The target is a DUF1292 domain-containing protein from Bacillota.

Target sequence: MENKVTDEEFRKRYYLTEFKLFDGEEHVTFNIVDINTEKKTIIVAVTNRGRISVIAYDLMTDSNGLYFEYGAMDERINVEDFEEGEE

Starting minibinder sequence: NEEERMMMIMAKLLSIIANFVQKNGDIEIDFEAGDKTYLEQLVEKFDEAGDEEAKQQLADLKKEFGLSDAQLEFALRNVVYLLQKIDKAVKNQ

The two are predicted to dock like this:
């Protein structure tokens, strides 16, 4: 059995929230732009060093929650770790 | 008021971009390219993909808010600025 929320409820919680990652060399910041649970995608803005990319990631889930995978090493980025950024 | 109006325009721009990316693949905007506006970079991606829906959504946004291309570019720059403020002083003491 799954707990499901509507995409609208999800957007209300997570729209433009951020998660920051330091990979040892660069700061990378993620902002959630949109989600589509029917298509199992999450649209994320990824910002690093003078560029911004808007990327559709596969939205994954397991017993620990929703996530997507970033980079060549498939680093796990948990949706629940996203928080409102400061102004 | 003007702040609320700008936020609505920015949200609709992000929605258009998200819908495009869902269908066609990722978009990258280079903030250091001096020869193209952000709007020009976006429209080139829409044209490359042949995505008439994305182009129509952008035209509809211009009509809805009565925007010139310069005003749309300003709004798009504000979207980029919002996303770039990530380096803004976040207290992590």
């Amino acid at each position: 059995m799954e707990n499901k929320v509507t995409d609208e409820e999800f957007r209300k919680r997570y729209y433009l929230t951020e998660f920051k990652l330091f990979d040892g060399e660069e700061h990378v910041t993620f902002n959630i732009v949109d989600i589509n649970t029917e298509k199992k995608t999450i649209i994320v803005a990824v910002t690093n060093r003078g560029r911004i990319s808007v990327i559709a990631y596969d939205l994954m889930t397991d017993s620990n929650g929703l996530y997507f995978e970033y980079g060549a090493m498939d680093e796990r980025i948990n949706v629940e770790d996203f928080e409102e950024g400061e102004e | 008021n003007e702040e609320e109006r700008m936020m609505m325009i920015m949200a609709k721009l992000l929605s258009i971009i998200a819908n495009f990316v869902q269908k066609n693949g990722d978009i990258e905007i280079d903030f250091e390219a001096g020869d193209k506006t952000y709007l020009e970079q976006l429209v080139e991606k829409f044209d490359e993909a042949g995505d008439e829906e994305a182009k129509q959504q952008l035209a509809d946004l211009k009509k809805e808010f009565g925007l010139s291309d310069a005003q749309l570019e300003f709004a798009l720059r504000n979207v980029v600025y919002l996303l770039q403020k990530i380096d803004k002083a976040v207290k992590n003491q």

All structures and binding effects described here are computed, and none has been measured.

## Design 1: F31L

The binder's loop residue Phe31 forms a backbone hydrogen bond with target Gly50 and rests against Gly50, Arg51 and Ile52. What does F31L do to affinity for the target?

It raises predicted affinity and is carried forward. Leu31 keeps the same contacts, although binder Gln22 leaves target Ile43. A more compact side chain may fit this spot more easily.

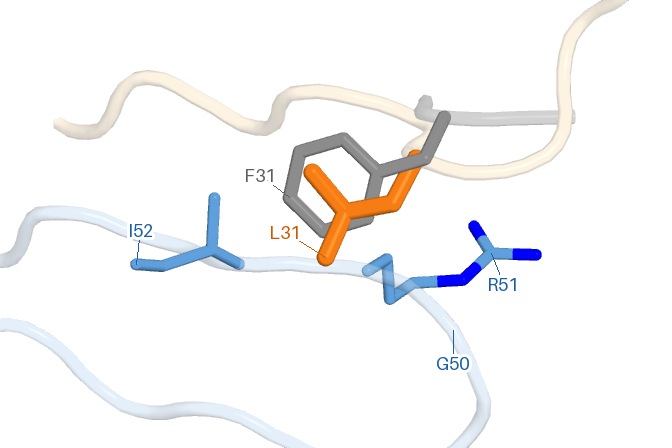
F31L beside target Gly50, Arg51 and Ile52, with the old side chain gray, the new one orange and target residues blue. Each close-up shows one of several predicted models, with close polar atoms joined by dashes; only those that persist from model to model count as bonds in the text.

## Design 2: A18I

Ala18, in the binder's first helix, touches target Ile43. Does A18I leave binding intact?

Yes, and it improves predicted binding, so the replacement stays. Ile18 reaches target Val33 and Asp34 as well as Ile43, probably filling hydrophobic space that alanine leaves empty. Among other shifts, binder Gln22 regains target Ile43 but loses its hydrogen bond to Thr41.

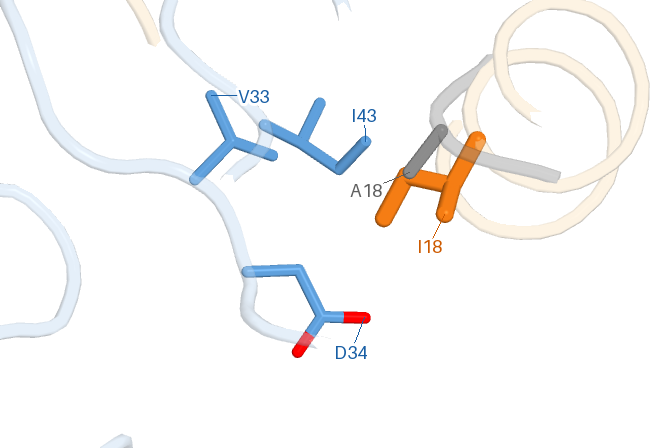
A18I with target Val33, Asp34 and Ile43.

## Design 3: V80L

Val80, in the binder's fourth helix, lies against target Ile52. Does V80L improve binding, or is it a liability?

Neither: it is predicted to be about neutral, and valine stays. Leu80 still meets Ile52, but a few contacts elsewhere disappear, including binder Leu83 with target Ala45. The extra carbon seems to add nothing useful.

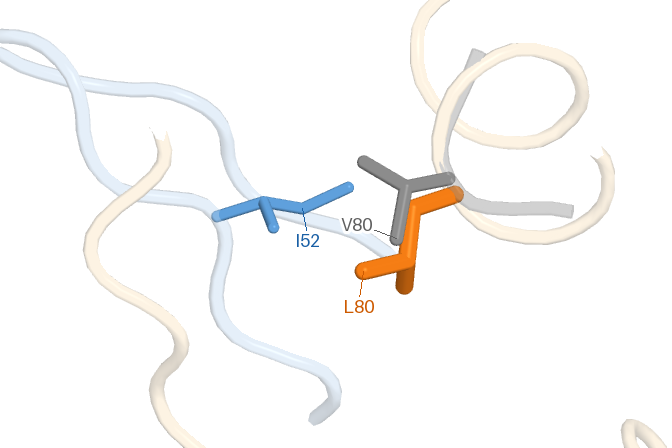
V80L with target Ile52.

## Design 4: Q84H

Gln84, on the same binder helix, also touches target Ile52. Briefly, how does Q84H affect binding?

It impairs predicted binding and is set aside. His84 keeps Ile52 and adds target Thr47, while binder Leu83 loses target Ala45 and binder Ile18 loses target Asp34. The rigid ring may disturb the surrounding packing.

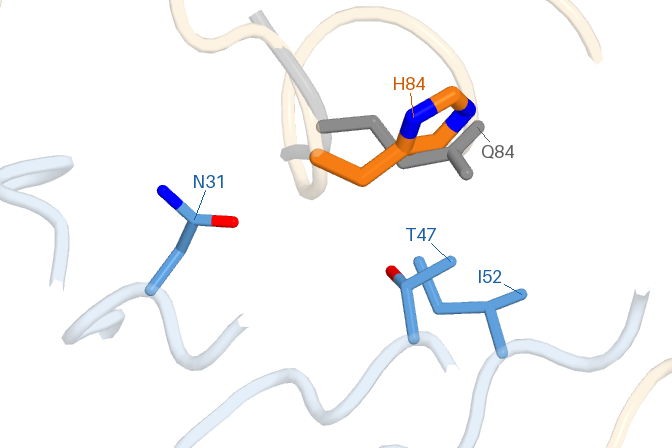
Q84H with target Asn31, Thr47 and Ile52.

## Design 5: Q84I

The binder still has Gln84 against target Ile52. What does the hydrophobic replacement Q84I do to affinity?

It lowers predicted affinity, so glutamine stays. Ile84 touches target Thr47 and Ile52, and binder Leu83 again loses target Ala45. A branched side chain may be harder to accommodate here than flexible, polar glutamine.

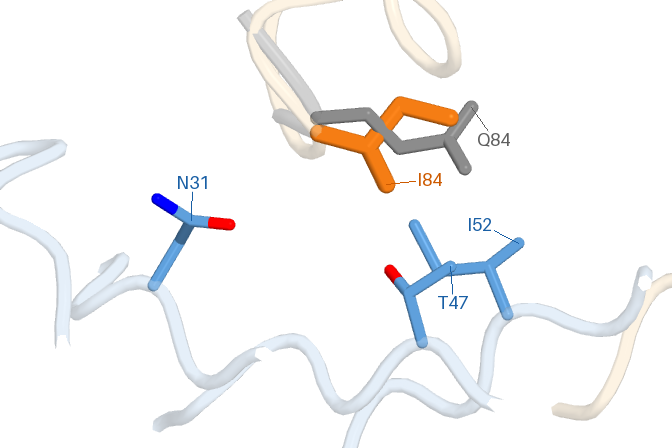
Q84I with target Asn31, Thr47 and Ile52.

## Design 6: L14P

Leu14, in the binder's first helix, nestles against target Tyr15 and Val33. Does L14P leave binding intact?

No, it severely impairs predicted binding and is dropped. Pro14 makes no lasting target contact, and binder Lys85 loses its hydrogen bond to the backbone of target Leu16. Proline lacks the amide hydrogen a helix needs, so it probably distorts the helix as well as removing leucine's packing.

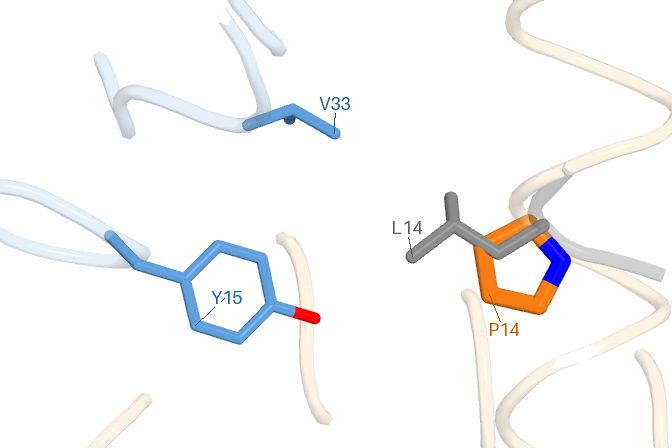
L14P with target Tyr15 and Val33.

## Design 7: L31K

Binder Leu31 has a backbone hydrogen bond to target Gly50 and contacts Gly50, Arg51 and Ile52. Does L31K improve binding, or is it a liability?

It is a predicted liability, and leucine stays. Lys31 keeps the hydrogen bond and touches Gly50 and Ile52, but loses Arg51. Repulsion between the positive side chains is a plausible cause.

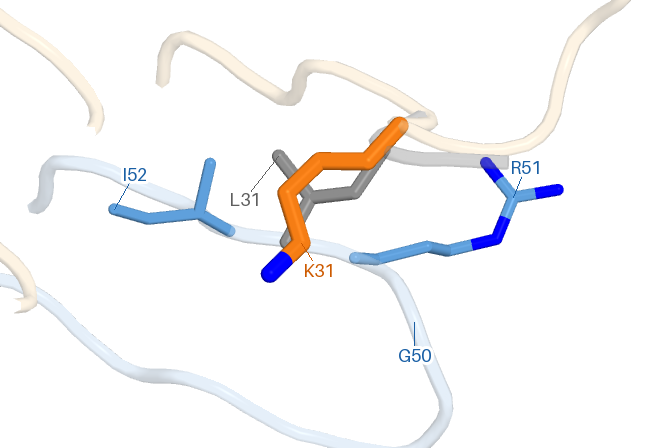
L31K with target Gly50, Arg51 and Ile52.

## Design 8: E32H

The binder's loop residue Glu32 sits against target Gly50. In brief, what does E32H mean for binding?

It has essentially no predicted effect and is not kept. His32 also touches Gly50, though binder Leu83 loses target Ala45. This loop contact apparently does not need a negative charge.

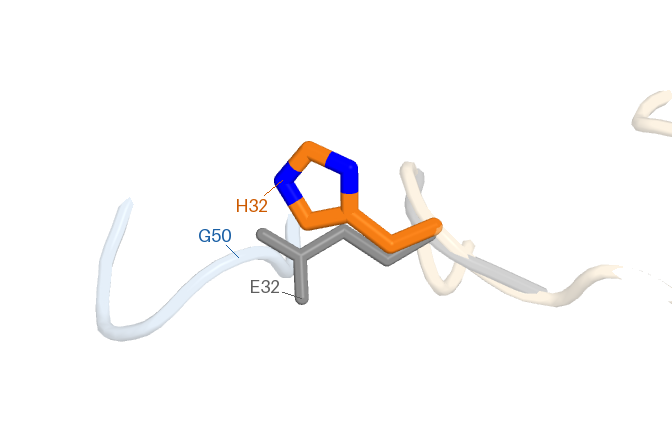
E32H with target Gly50.

## Design 9: Q84Y

Binder Gln84 contacts target Ile52 in the best design so far. What does Q84Y do to affinity?

It lowers predicted affinity sharply and is discarded. Tyr84 touches target Thr47 instead of Ile52, and binder Val80 loses Ile52 too. Histidine, isoleucine and tyrosine all reach Thr47 and all fare worse, suggesting crowding that is most severe with the largest.

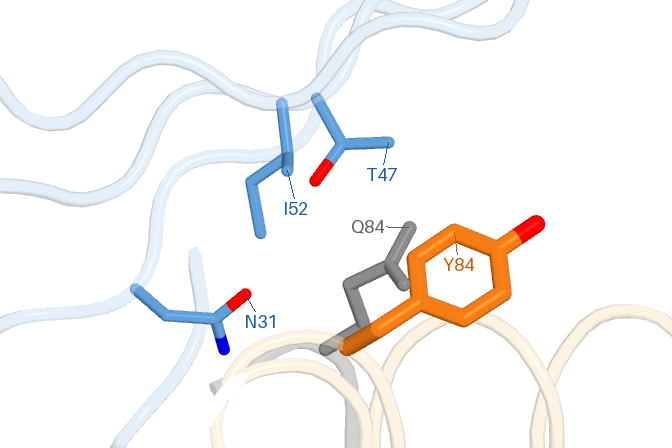
Q84Y with target Asn31, Thr47 and Ile52.

## Design 10: L31T

Binder Leu31 lies along target Gly50, Arg51 and Ile52, with its backbone bonded to Gly50. Does L31T leave binding intact?

Yes, predicted binding is essentially untouched, and leucine is retained. Thr31 gives up the packing but keeps the backbone bond and adds a hydrogen bond to the Gly50 backbone. That exchange may balance out, in keeping with a site that suits compact, uncharged residues.

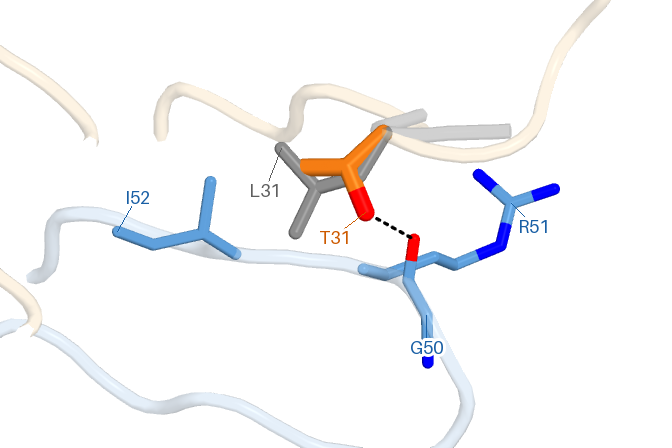
L31T with target Gly50, Arg51 and Ile52.

## Design 11: D26S

Asp26, in the binder's strand, rests on target Ile55. Does D26S improve binding, or is it a liability?

It improves predicted binding and joins F31L and A18I in the best design so far. Ser26 still touches Ile55, binder Gly25 gains a backbone hydrogen bond with target Ala56, and binder Ile27 now leans on target Val54. Removing a charge beside a hydrophobic residue may let the strands pair further.

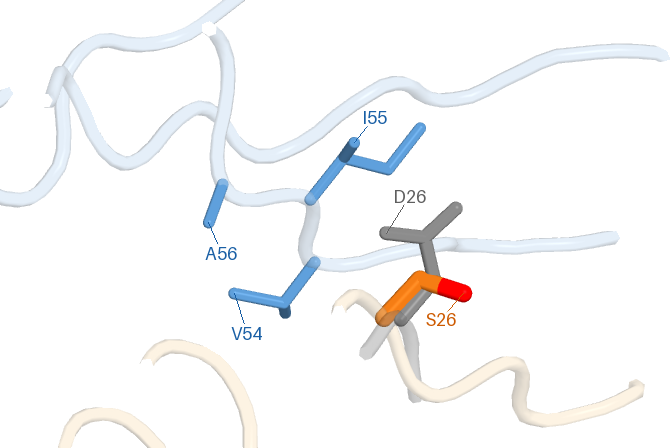
D26S with target Val54, Ile55 and Ala56.

## Design 12: I18Y

Binder Ile18 now contacts target Val33 and Asp34. Briefly, how does I18Y affect binding?

It impairs predicted binding, so isoleucine stays. Tyr18 touches target Asp34 and Ile43 but loses Val33, while binder Gln22 gains a hydrogen bond to target Thr41. Alanine seems too small for this site, and tyrosine too bulky or polar.

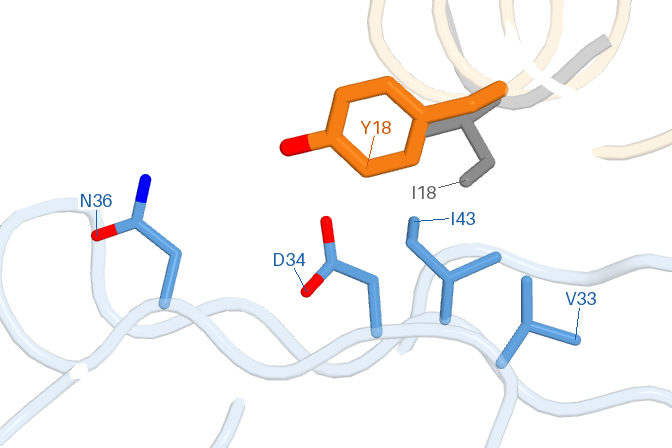
I18Y with target Val33, Asp34, Asn36 and Ile43.

## Design 13: L83K and K85E

Leu83, in the binder's fourth helix, touches target Val33, and Lys85, in the following loop, touches target Leu16. What do L83K and K85E together do to affinity?

They lower predicted affinity, and neither is kept. Lys83 only grazes target Glu86, Glu85 has no stable partner, and binder Val80 and Gln84 lose target Ile52. Placing a charge on a hydrophobic patch may be responsible, but the replacements' effects cannot be separated.

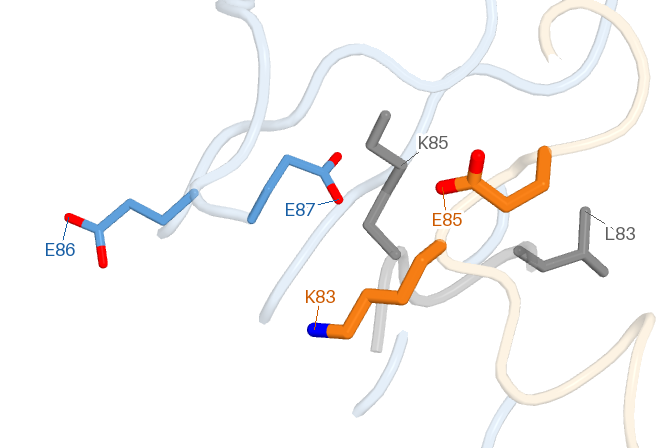
L83K and K85E with target Glu86 and Glu87, the old binder overlaid on the new pose.

## Design 14: K91R

Lys91, in the binder's fifth helix, makes no consistent contact with the target. Does K91R leave binding intact?

Yes, predicted binding is about the same, and lysine stays. Arg91 just brushes target Lys12 and Glu84, while binder Gln84 loses target Ile52. The position is probably too peripheral for this conservative replacement to matter.

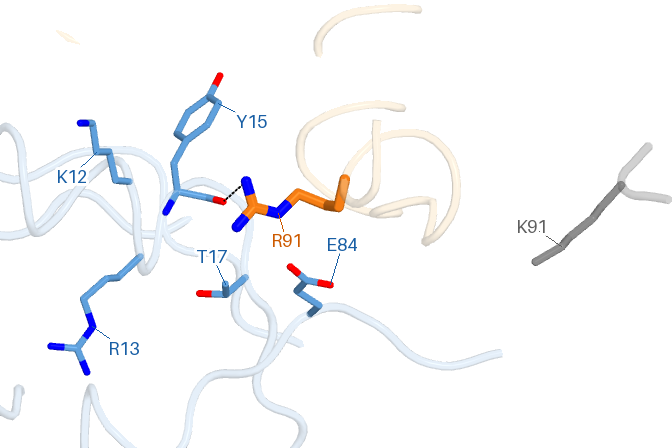
K91R with target Lys12, Arg13, Tyr15, Thr17 and Glu84, the old binder overlaid on the new pose.

## Design 15: K85G and K88P

Binder Lys85 touches target Leu16, while Lys88, in the binder's fifth helix, has no lasting target contact. Do K85G and K88P improve binding, or are they a liability?

They improve predicted binding, and both are carried forward. Gly85 only skims target Leu16 and Asn31, Pro88 finds no firm contact, and binder Val80 and Gln84 lose target Ile52. These contacts do not explain the gain. Glycine and proline may favor a useful backbone shape, but neither can be credited alone.

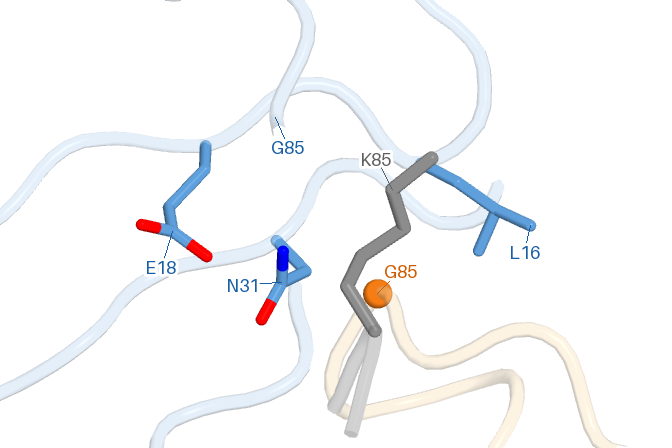
K85G with the target's Leu16, Glu18, Asn31 and Gly85.

## Design 16: I17V

Ile17, in the binder's first helix, meets target Val54. In short, what does I17V mean for binding?

It has no appreciable predicted effect, and isoleucine stays. Val17 still reaches Val54, so the smaller hydrophobic side chain appears sufficient.

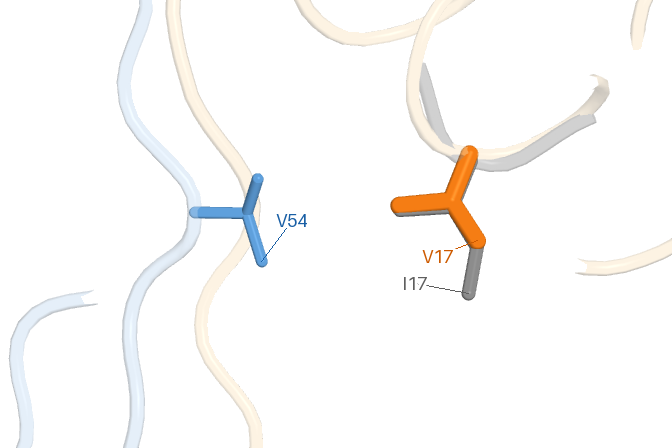
I17V with target Val54.

## Design 17: S26M

Binder Ser26 lies against target Ile55. What does S26M do to affinity?

It leaves predicted affinity about unchanged, and serine stays. Met26 keeps the Ile55 contact. Since such different side chains fare alike, the earlier gain here probably comes from losing aspartate more than from anything special about serine.

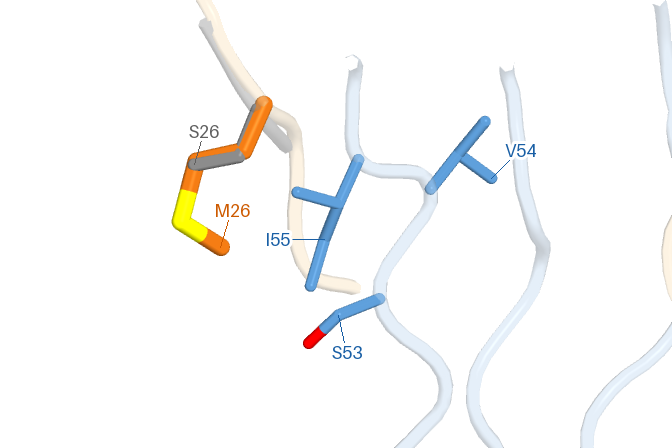
S26M with target Ser53, Val54 and Ile55.

## Design 18: I27Y

Ile27, in the binder's strand, presses against target Val54 and shares a backbone hydrogen bond with it. Does I27Y leave binding intact?

No, it impairs predicted binding and is dropped. Tyr27 keeps both interactions, so the contacts do not account for the loss. The larger ring may fit less well within the binder itself.

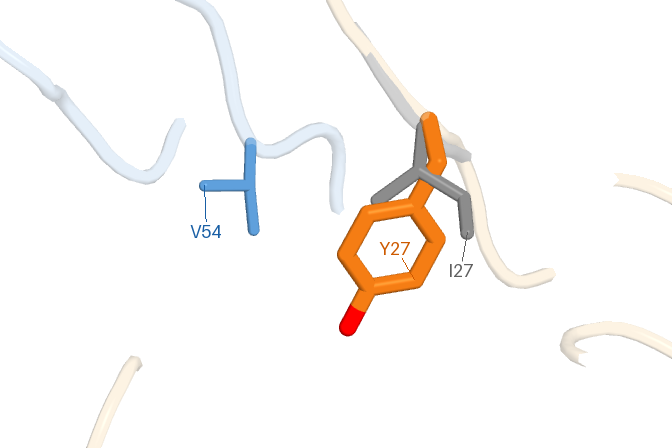
I27Y with target Val54.

## Design 19: Q22E

Gln22, in the binder's first helix, hydrogen-bonds to target Thr41 and touches Ile43. Does Q22E improve binding, or is it a liability?

Neither: it is predicted to be roughly neutral, and glutamine stays. Glu22 loses both contacts and sits near the like charge of target Asp34. That this costs so little suggests the glutamine contacts are minor contributors.

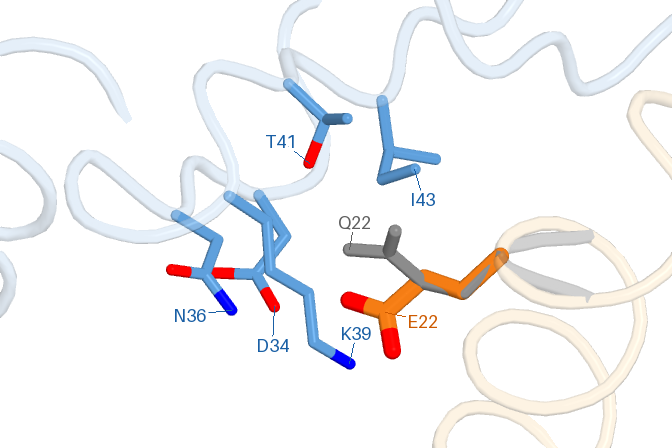
Q22E with target Asp34, Asn36, Lys39, Thr41 and Ile43.

## The best design overall

Design 15 carries A18I, D26S, F31L, K85G and K88P. It is predicted to bind far better than the starting design, and its interface is modelled with confidence.

Final sequence: NEEERMMMIMAKLLSIIINFVQKNGSIEIDLEAGDKTYLEQLVEKFDEAGDEEAKQQLADLKKEFGLSDAQLEFALRNVVYLLQGIDPAVKNQ

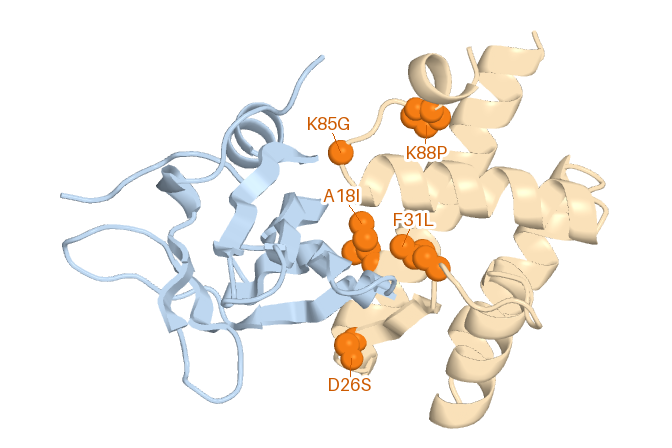
The final complex, with the target pale blue, the binder pale orange and side chains that differ from the start as orange spheres.

## What this target wants from a binder

The predictions favor a binder that pairs with the target's strand, through backbone hydrogen bonds from binder Gly25, Ile27, Ile29 and Leu31 to target Ala56, Val54, Ile52 and Gly50, respectively. Along this stretch of the binder they favor an uncharged residue at 26, isoleucine over tyrosine at 27, and leucine or threonine at 31. Binder Glu28 and Asp30 form modelled salt bridges with target Arg51, though neither is varied here.

Hydrophobic helix residues supply most of the remaining interface. Isoleucine or valine at binder position 17 meets target Val54, and isoleucine at 18 meets target Val33. Binder Val21 covers target Ile43 and Val54 through Ala56, while binder Leu82 and Leu83 cover target Leu16, Val33 and Ala45. The predictions also favor glutamine at binder position 84 and the combination of Gly85 and Pro88. Binder positions 22, 32, 80 and 91 tolerate the replacements tried.

In the binder, the predictions disfavor proline at 14 and tyrosine at 84 most strongly. They also argue against alanine or tyrosine at 18, aspartate at 26, phenylalanine or lysine at 31, histidine or isoleucine at 84, and Lys83 paired with Glu85.